# Editing a minibinder for archaeal prefoldin subunit beta

Target, prefoldin subunit beta from Archaea: MTEELPPQLQHQILQLQQIQQQLELLTIRRRQLEGELKETERAISELEKLEPNTVVYKFIGAILAQVNKDKLVEELKDKKETLEMQIKVVQRQEERTRSQLKELRDKIQQALAKRGSKVAG

Starting binder: SVIYVYPKTPEVLEEVARAHRRFLRQQQQQQQQEEDDEEAERRRSARLYRILQRLAERHPGDLKVIRTPSQ

The predicted pose of the binder on its target:
């Protein structure tokens, strides 16, 4: 027969599930940002290889519009810096969430161990 | 994603424009059959990118295709 857990421990287990989900979402977000950063860096590299008089076109729905290469490179470098900052923010959030998860797991583990080894209680 | 092209000659630019027009016709027919949502937009963008990559393979050195992330 399985004994029901105390309400406080049930609450902590639910919190653990929420924090695990939060960490998973943060990890997905970080990997998405890292992919965008790599894509942005590749685009900058390709554009910088072009000769100065090279004409570049952008697809805007049904329109194929000429764009200024140097301005585009400048905009992409700004986006790169933004992505780098966003990745650092998410990484720090991941670190904090990971620490919260470890701390809560340890508390739950300790509480379960006390239930299995009650002494002179 | 945002797609950019670098056609080196007017002839290659014309080929890009023709491929784009064909894509838009196919997209219009598919929109009548598909729901208009974010995943459908990603699939449409991916199809255009593949079309342009294949065109670039037929014009080595004369066409480059670059893709950047959206905002």

All structures and binding outcomes here are computed predictions, not measurements.

## Design 1: I3H + T68A

Problem: The starting binder is the reference. Its Ile3 packs against and backbone-bonds to target Phe59, and its Thr68 contacts target Leu76. Does predicted binding survive I3H + T68A intact?

Solution: No, it weakens. His3 keeps both interactions, Ala68 only grazes the target, and binder Leu48 loses Phe59. These contacts do not single out a cause.

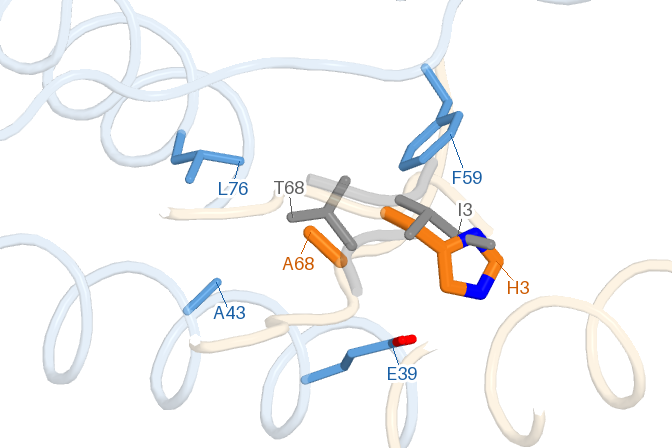
I3H + T68A by target Glu39, Ala43, Phe59 and Leu76, with old side chains gray, new ones orange and target residues blue. Each close-up shows one of several predicted models, with close polar atoms joined by dashes; the text goes by what most predictions agree on, which may be fewer bonds.

## Design 2: Y6L + I66E

Problem: Binder Tyr6 rests on target Leu50, and binder Ile66 on target Ala43, Glu46 and Leu47. Does Y6L + I66E make a weaker predicted binder?

Solution: Yes, far weaker, with no reliable placement on the target. A charge on this largely nonpolar patch, beside Glu46, is a plausible cause, though the edits are not separated.

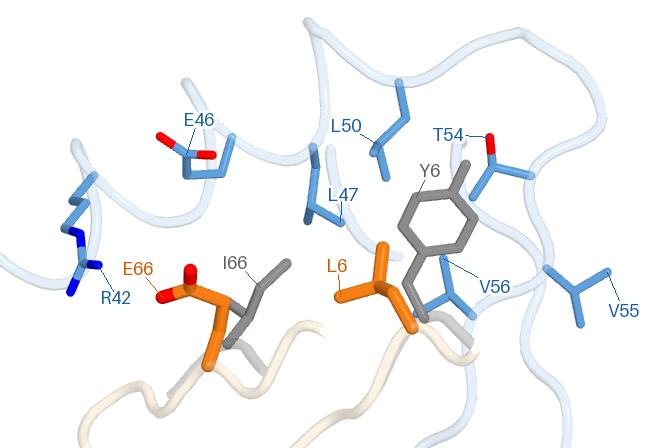
Y6L + I66E near target Glu46, Leu47, Leu50 and Val56.

## Design 3: V5M + I66T

Problem: Binder Val5 backbone-bonds to target Tyr57 and packs against Phe59, while binder Ile66 covers the target's helical patch. Say whether V5M + I66T compromises predicted binding.

Solution: Yes, severely, and the binding mode is uncertain. Threonine may supply too little nonpolar surface, or methionine may suit the strand less than valine.

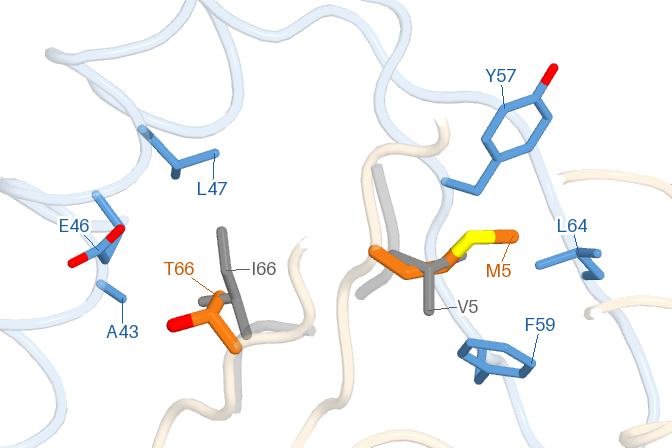
V5M + I66T near target Ala43, Leu47, Tyr57 and Phe59.

## Design 4: L52F + Q71K

Problem: Binder Leu52 meets target Phe59, and binder Gln71 brushes target Lys79. Before ordering L52F + Q71K, should you expect it to hurt binding?

Solution: Yes, predicted binding suffers greatly, and no dependable complex emerges. Crowding at Phe59 or repulsion from Lys79 could be responsible.

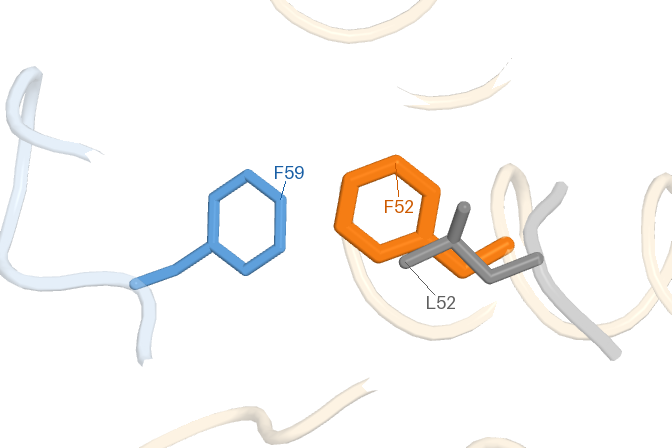
L52F beside target Phe59.

## Design 5: K8R + A17R

Problem: Binder Lys8 and Ala17 have no lasting target contacts. Is K8R + A17R predicted to harm or help the complex?

Solution: It helps, and this design becomes the reference. Arg8 forms a salt bridge with target Glu51, and Arg17 lies against target Leu64. Arginine's reach may let either position extend the interface.

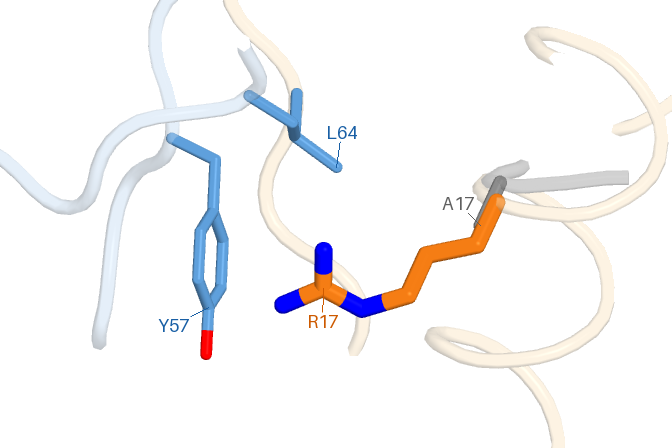
A17R near target Tyr57 and Leu64.

## Design 6: P7N + R67N

Problem: Binder Pro7 packs against target Tyr57, while binder Arg67 only skims target Ala43 in this reference. Does predicted binding survive P7N + R67N intact?

Solution: No, it weakens. Both asparagines make only faint contact, and binder Tyr4, Arg17 and Thr68 each lose a partner. Proline's rigid, nonpolar ring probably suits Tyr57 better, although R67N may contribute.

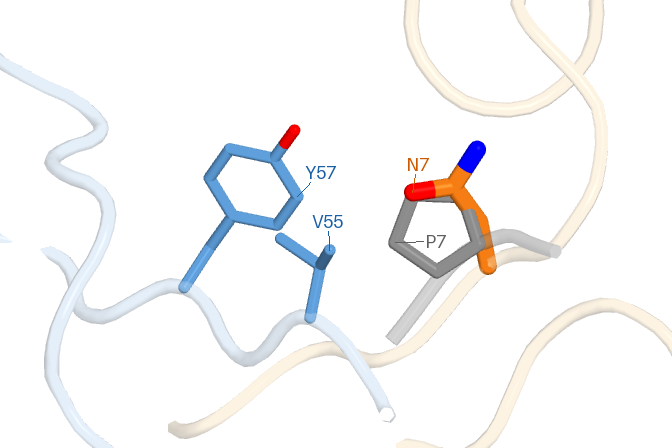
P7N near target Val55 and Tyr57.

## Design 7: Y4W + L13F

Problem: Binder Tyr4 nestles among target Val56, Lys58, Val67 and Leu72, and binder Leu13 touches target Tyr57. Does Y4W + L13F make a weaker predicted binder?

Solution: Yes, much weaker. Both new rings keep the old partners and Phe13 adds target Leu64, but binder Tyr6 loses target Val56 and binder Leu48 loses target Phe59. The extra bulk may displace neighbors.

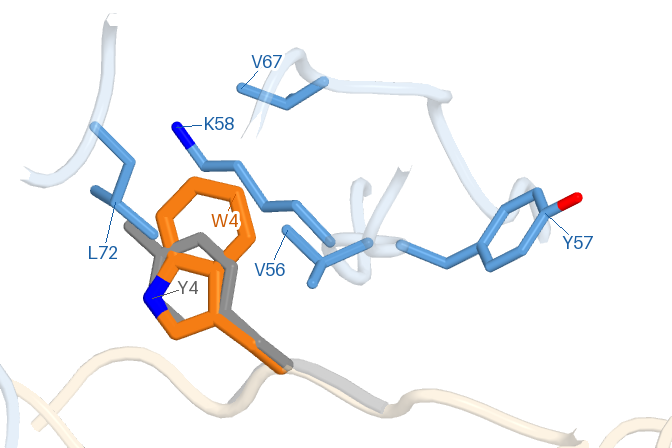
Y4W among target Val56, Lys58, Val67 and Leu72.

## Design 8: V5P + R8Q

Problem: Binder Val5 pairs with target Tyr57 and touches Phe59, and binder Arg8 bridges to target Glu51. Say whether V5P + R8Q compromises predicted binding.

Solution: Yes, badly. Pro5 retains a backbone bond to Tyr57 and adds packing, but binder Ile3 loses its bond to Phe59, and Gln8 loses the salt bridge. Proline, lacking an amide hydrogen, may distort the strand pairing.

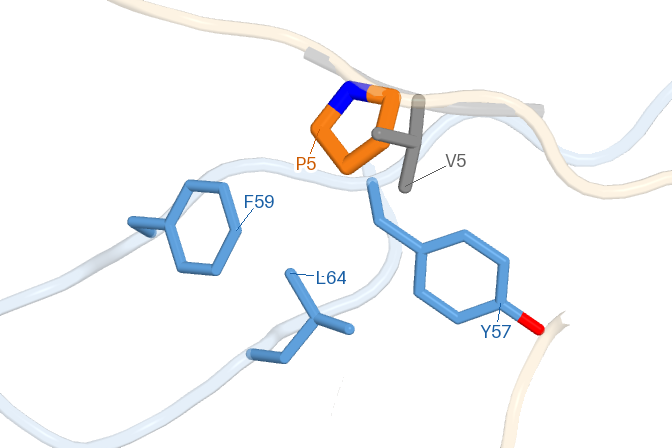
V5P near target Tyr57, Phe59 and Leu64.

## Design 9: V2E + Y4F

Problem: Binder Val2 leans on target Lys58, which binder Tyr4 also touches, along with target Val56, Val67 and Leu72. Before ordering V2E + Y4F, should you expect it to hurt binding?

Solution: Yes, predicted binding suffers. Glu2 gains a salt bridge to Lys58, but Phe4 loses Val67. Tyrosine's hydroxyl may complete the fit, and an exposed ion pair may offer little compensation.

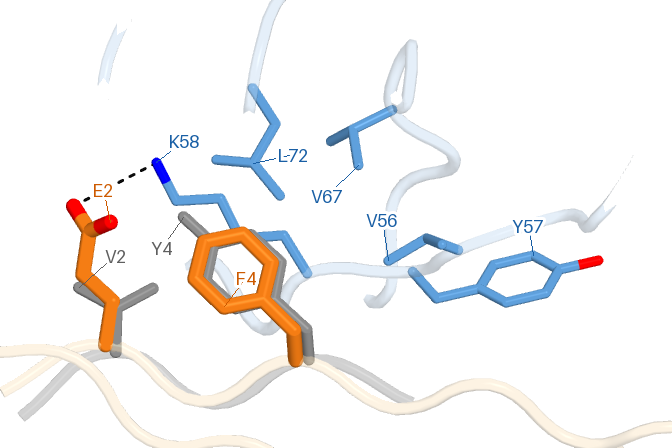
V2E + Y4F near target Val56, Lys58, Val67 and Leu72.

## Design 10: Y6V + H20Y

Problem: Binder Tyr6 touches target Leu50 and Val56. Binder His20 packs against target Phe59 and Ala62 and hydrogen-bonds to the Gly61 backbone. Is Y6V + H20Y predicted to harm or help?

Solution: It helps, giving a new reference. Both positions keep their partners, while binder Ile3 loses its backbone bond and binder Arg17 slips from target Leu64. The contacts do not explain the gain, though valine's strand preference or tyrosine's larger ring might.

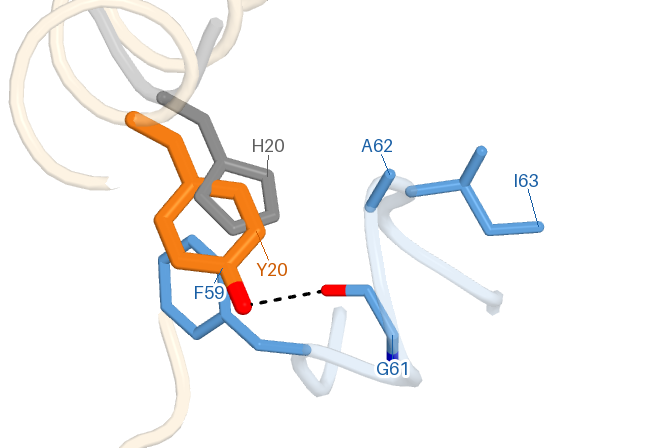
H20Y near target Phe59, Gly61 and Ala62.

## Design 11: E35G + T68A

Problem: Binder Glu35 has no regular target partner, and binder Thr68 touches target Leu76. Does predicted binding survive E35G + T68A intact?

Solution: Yes, essentially intact, and the reference stays. Gly35 remains uninvolved and Ala68 only brushes the target, suggesting that threonine's packing matters little here.

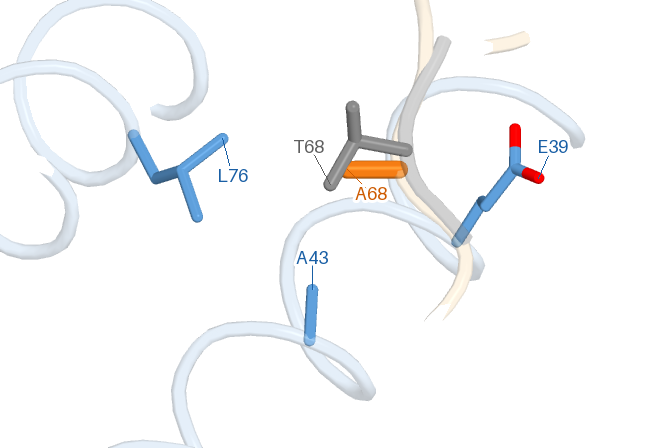
T68A near target Glu39, Ala43 and Leu76.

## Design 12: V2D + Y4M

Problem: Binder Val2 contacts target Lys58, and binder Tyr4 spans target Val56, Lys58, Val67 and Leu72. Does V2D + Y4M make a weaker predicted binder?

Solution: Yes, weaker. As in design 9, a salt bridge to Lys58 appears and the Val67 contact disappears. Flexible methionine may fit less well than tyrosine, or an acid may be unsuitable at position 2.

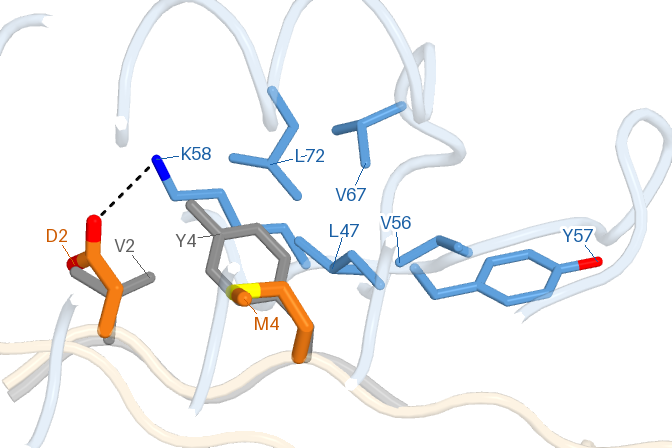
V2D + Y4M near target Val56, Lys58, Val67 and Leu72.

## Design 13: Y49D + T68A

Problem: Binder Tyr49 makes no steady target contact, while binder Thr68 meets target Leu76. Say whether Y49D + T68A compromises predicted binding.

Solution: No, it is about the same, and the reference stands. Asp49 finds no partner, which probably explains its tolerance, and Ala68 again makes only glancing contact.

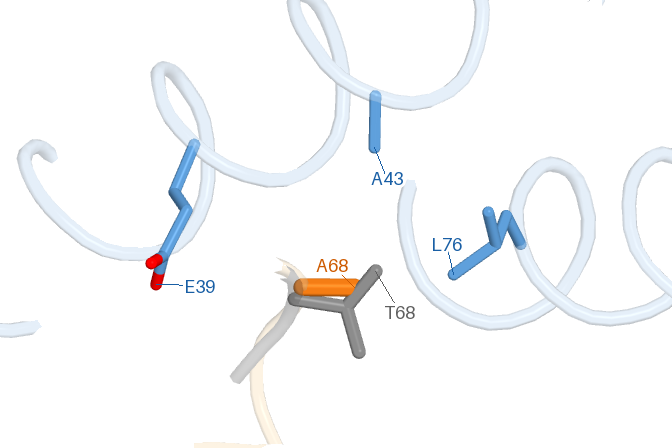
T68A beside target Glu39, Ala43 and Leu76.

## Design 14: R17F + I66G

Problem: Binder Arg17 now just grazes target Leu64, and binder Ile66 covers target Ala43, Glu46 and Leu47. Before ordering R17F + I66G, should you expect it to hurt binding?

Solution: Yes, predicted binding falls sharply. Phe17 packs against Leu64, but Gly66 holds nothing. Binder Tyr4 trades target Lys58 and Val67 for Ala43 and Leu47, apparently moving into the vacancy. With designs 2 and 3, this suggests that position 66 needs nonpolar bulk.

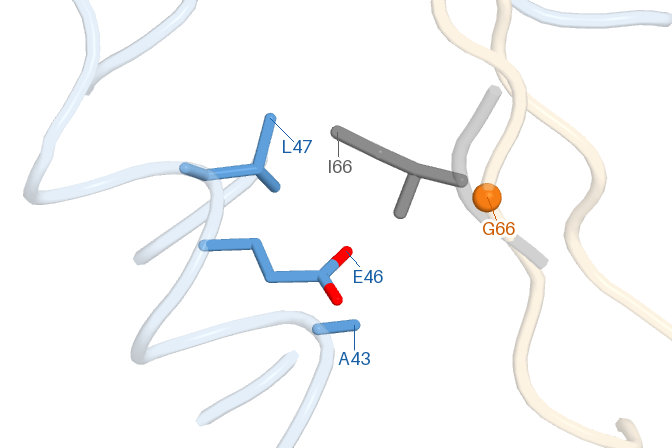
I66G near target Ala43, Glu46 and Leu47.

## Design 15: Q33R + T68A

Problem: Binder Gln33 does not engage the target, and binder Thr68 rests on target Leu76. Is Q33R + T68A predicted to harm or help?

Solution: Neither: it is roughly neutral and is not kept. Arg33 stays unpaired and Ala68 barely reaches Leu76, so both positions seem permissive.

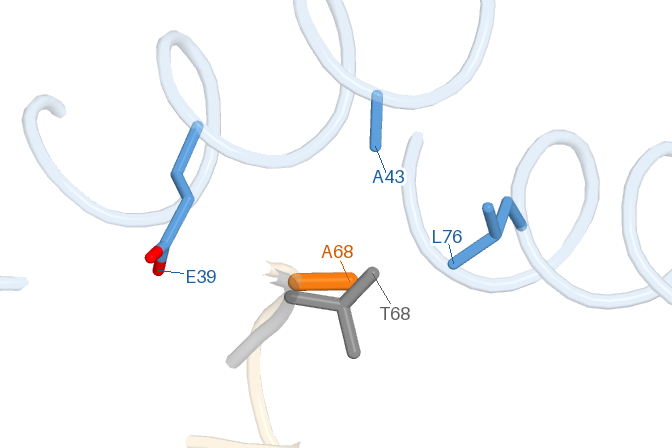
T68A with target Glu39, Ala43 and Leu76.

## Design 16: I3H + E14A

Problem: Binder Ile3 packs against target Phe59, and binder Glu14 has no stable target contact. Does predicted binding survive I3H + E14A intact?

Solution: Yes, about unchanged, so the reference remains. His3 keeps the packing and restores the backbone bond, and binder Tyr20 adds packing on target Gly61 and Leu64, without evident benefit. Both edits of design 1 are thus tolerated separately here, so that earlier loss may reflect their combination or the different reference.

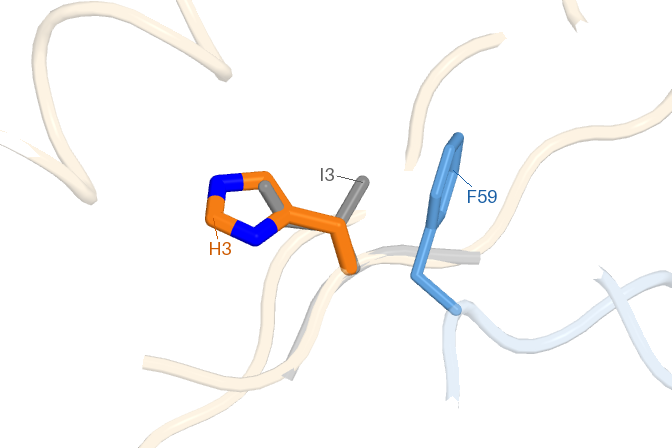
I3H beside target Phe59.

## Design 17: I3V + R17K

Problem: Binder Ile3 lies against target Phe59, and binder Arg17 skims target Leu64. Does I3V + R17K make a weaker predicted binder?

Solution: No, it is much the same, and the reference holds. Val3 still reaches Phe59 and Lys17 has no steady partner, suggesting that Arg17's faint contact adds little.

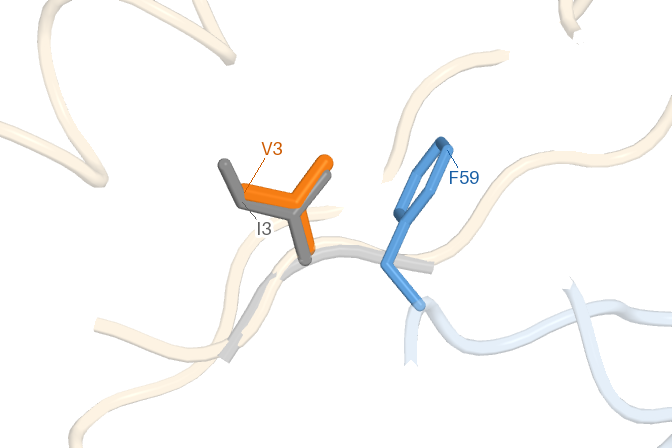
I3V beside target Phe59.

## The best design

Design 10 is the best overall, carrying K8R + A17R + Y6V + H20Y. It has a confidently modelled interface and is predicted to bind far better than the starting binder.

Its sequence: SVIYVVPRTPEVLEEVRRAYRRFLRQQQQQQQQEEDDEEAERRRSARLYRILQRLAERHPGDLKVIRTPSQ

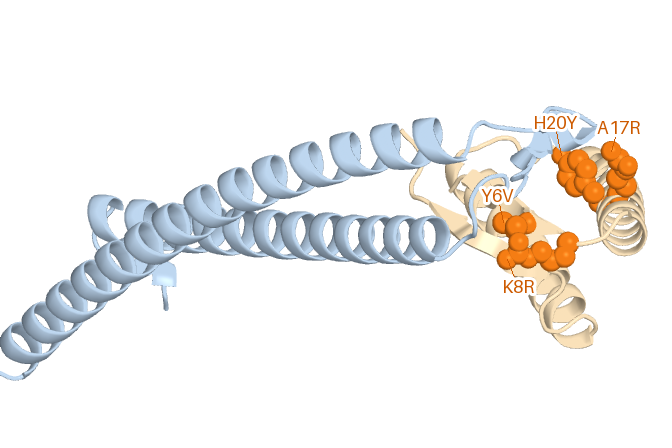
The final complex, with the target pale blue, the binder pale orange and side chains that differ from the start as orange spheres.

## What the target wants

The predictions favor a binder strand paired with the target's strand at Tyr57, with snug, mostly nonpolar packing around it. On the binder, that means strand-friendly valine at 5 and 6, proline at 7 against target Tyr57, and tyrosine at 4 among target Val56, Lys58, Val67 and Leu72. Binder Leu52 and Tyr20 pack against target Phe59, with Tyr20 also bonding to the Gly61 backbone. Binder Ile66 supplies branched, nonpolar bulk against target Ala43, Glu46 and Leu47.

Arginines at binder positions 8 and 17 are favored together, although neither has a firm contact in the final model. Binder positions 3, 14, 33, 35, 49 and 68 tolerate the replacements tried on the final reference.

The predictions argue against small or polar residues at binder position 66, proline or methionine at 5, larger rings at 4, 13 or 52, and giving up Tyr4 while adding an acid at 2. Every design changes two residues, so these single-position preferences remain inferences.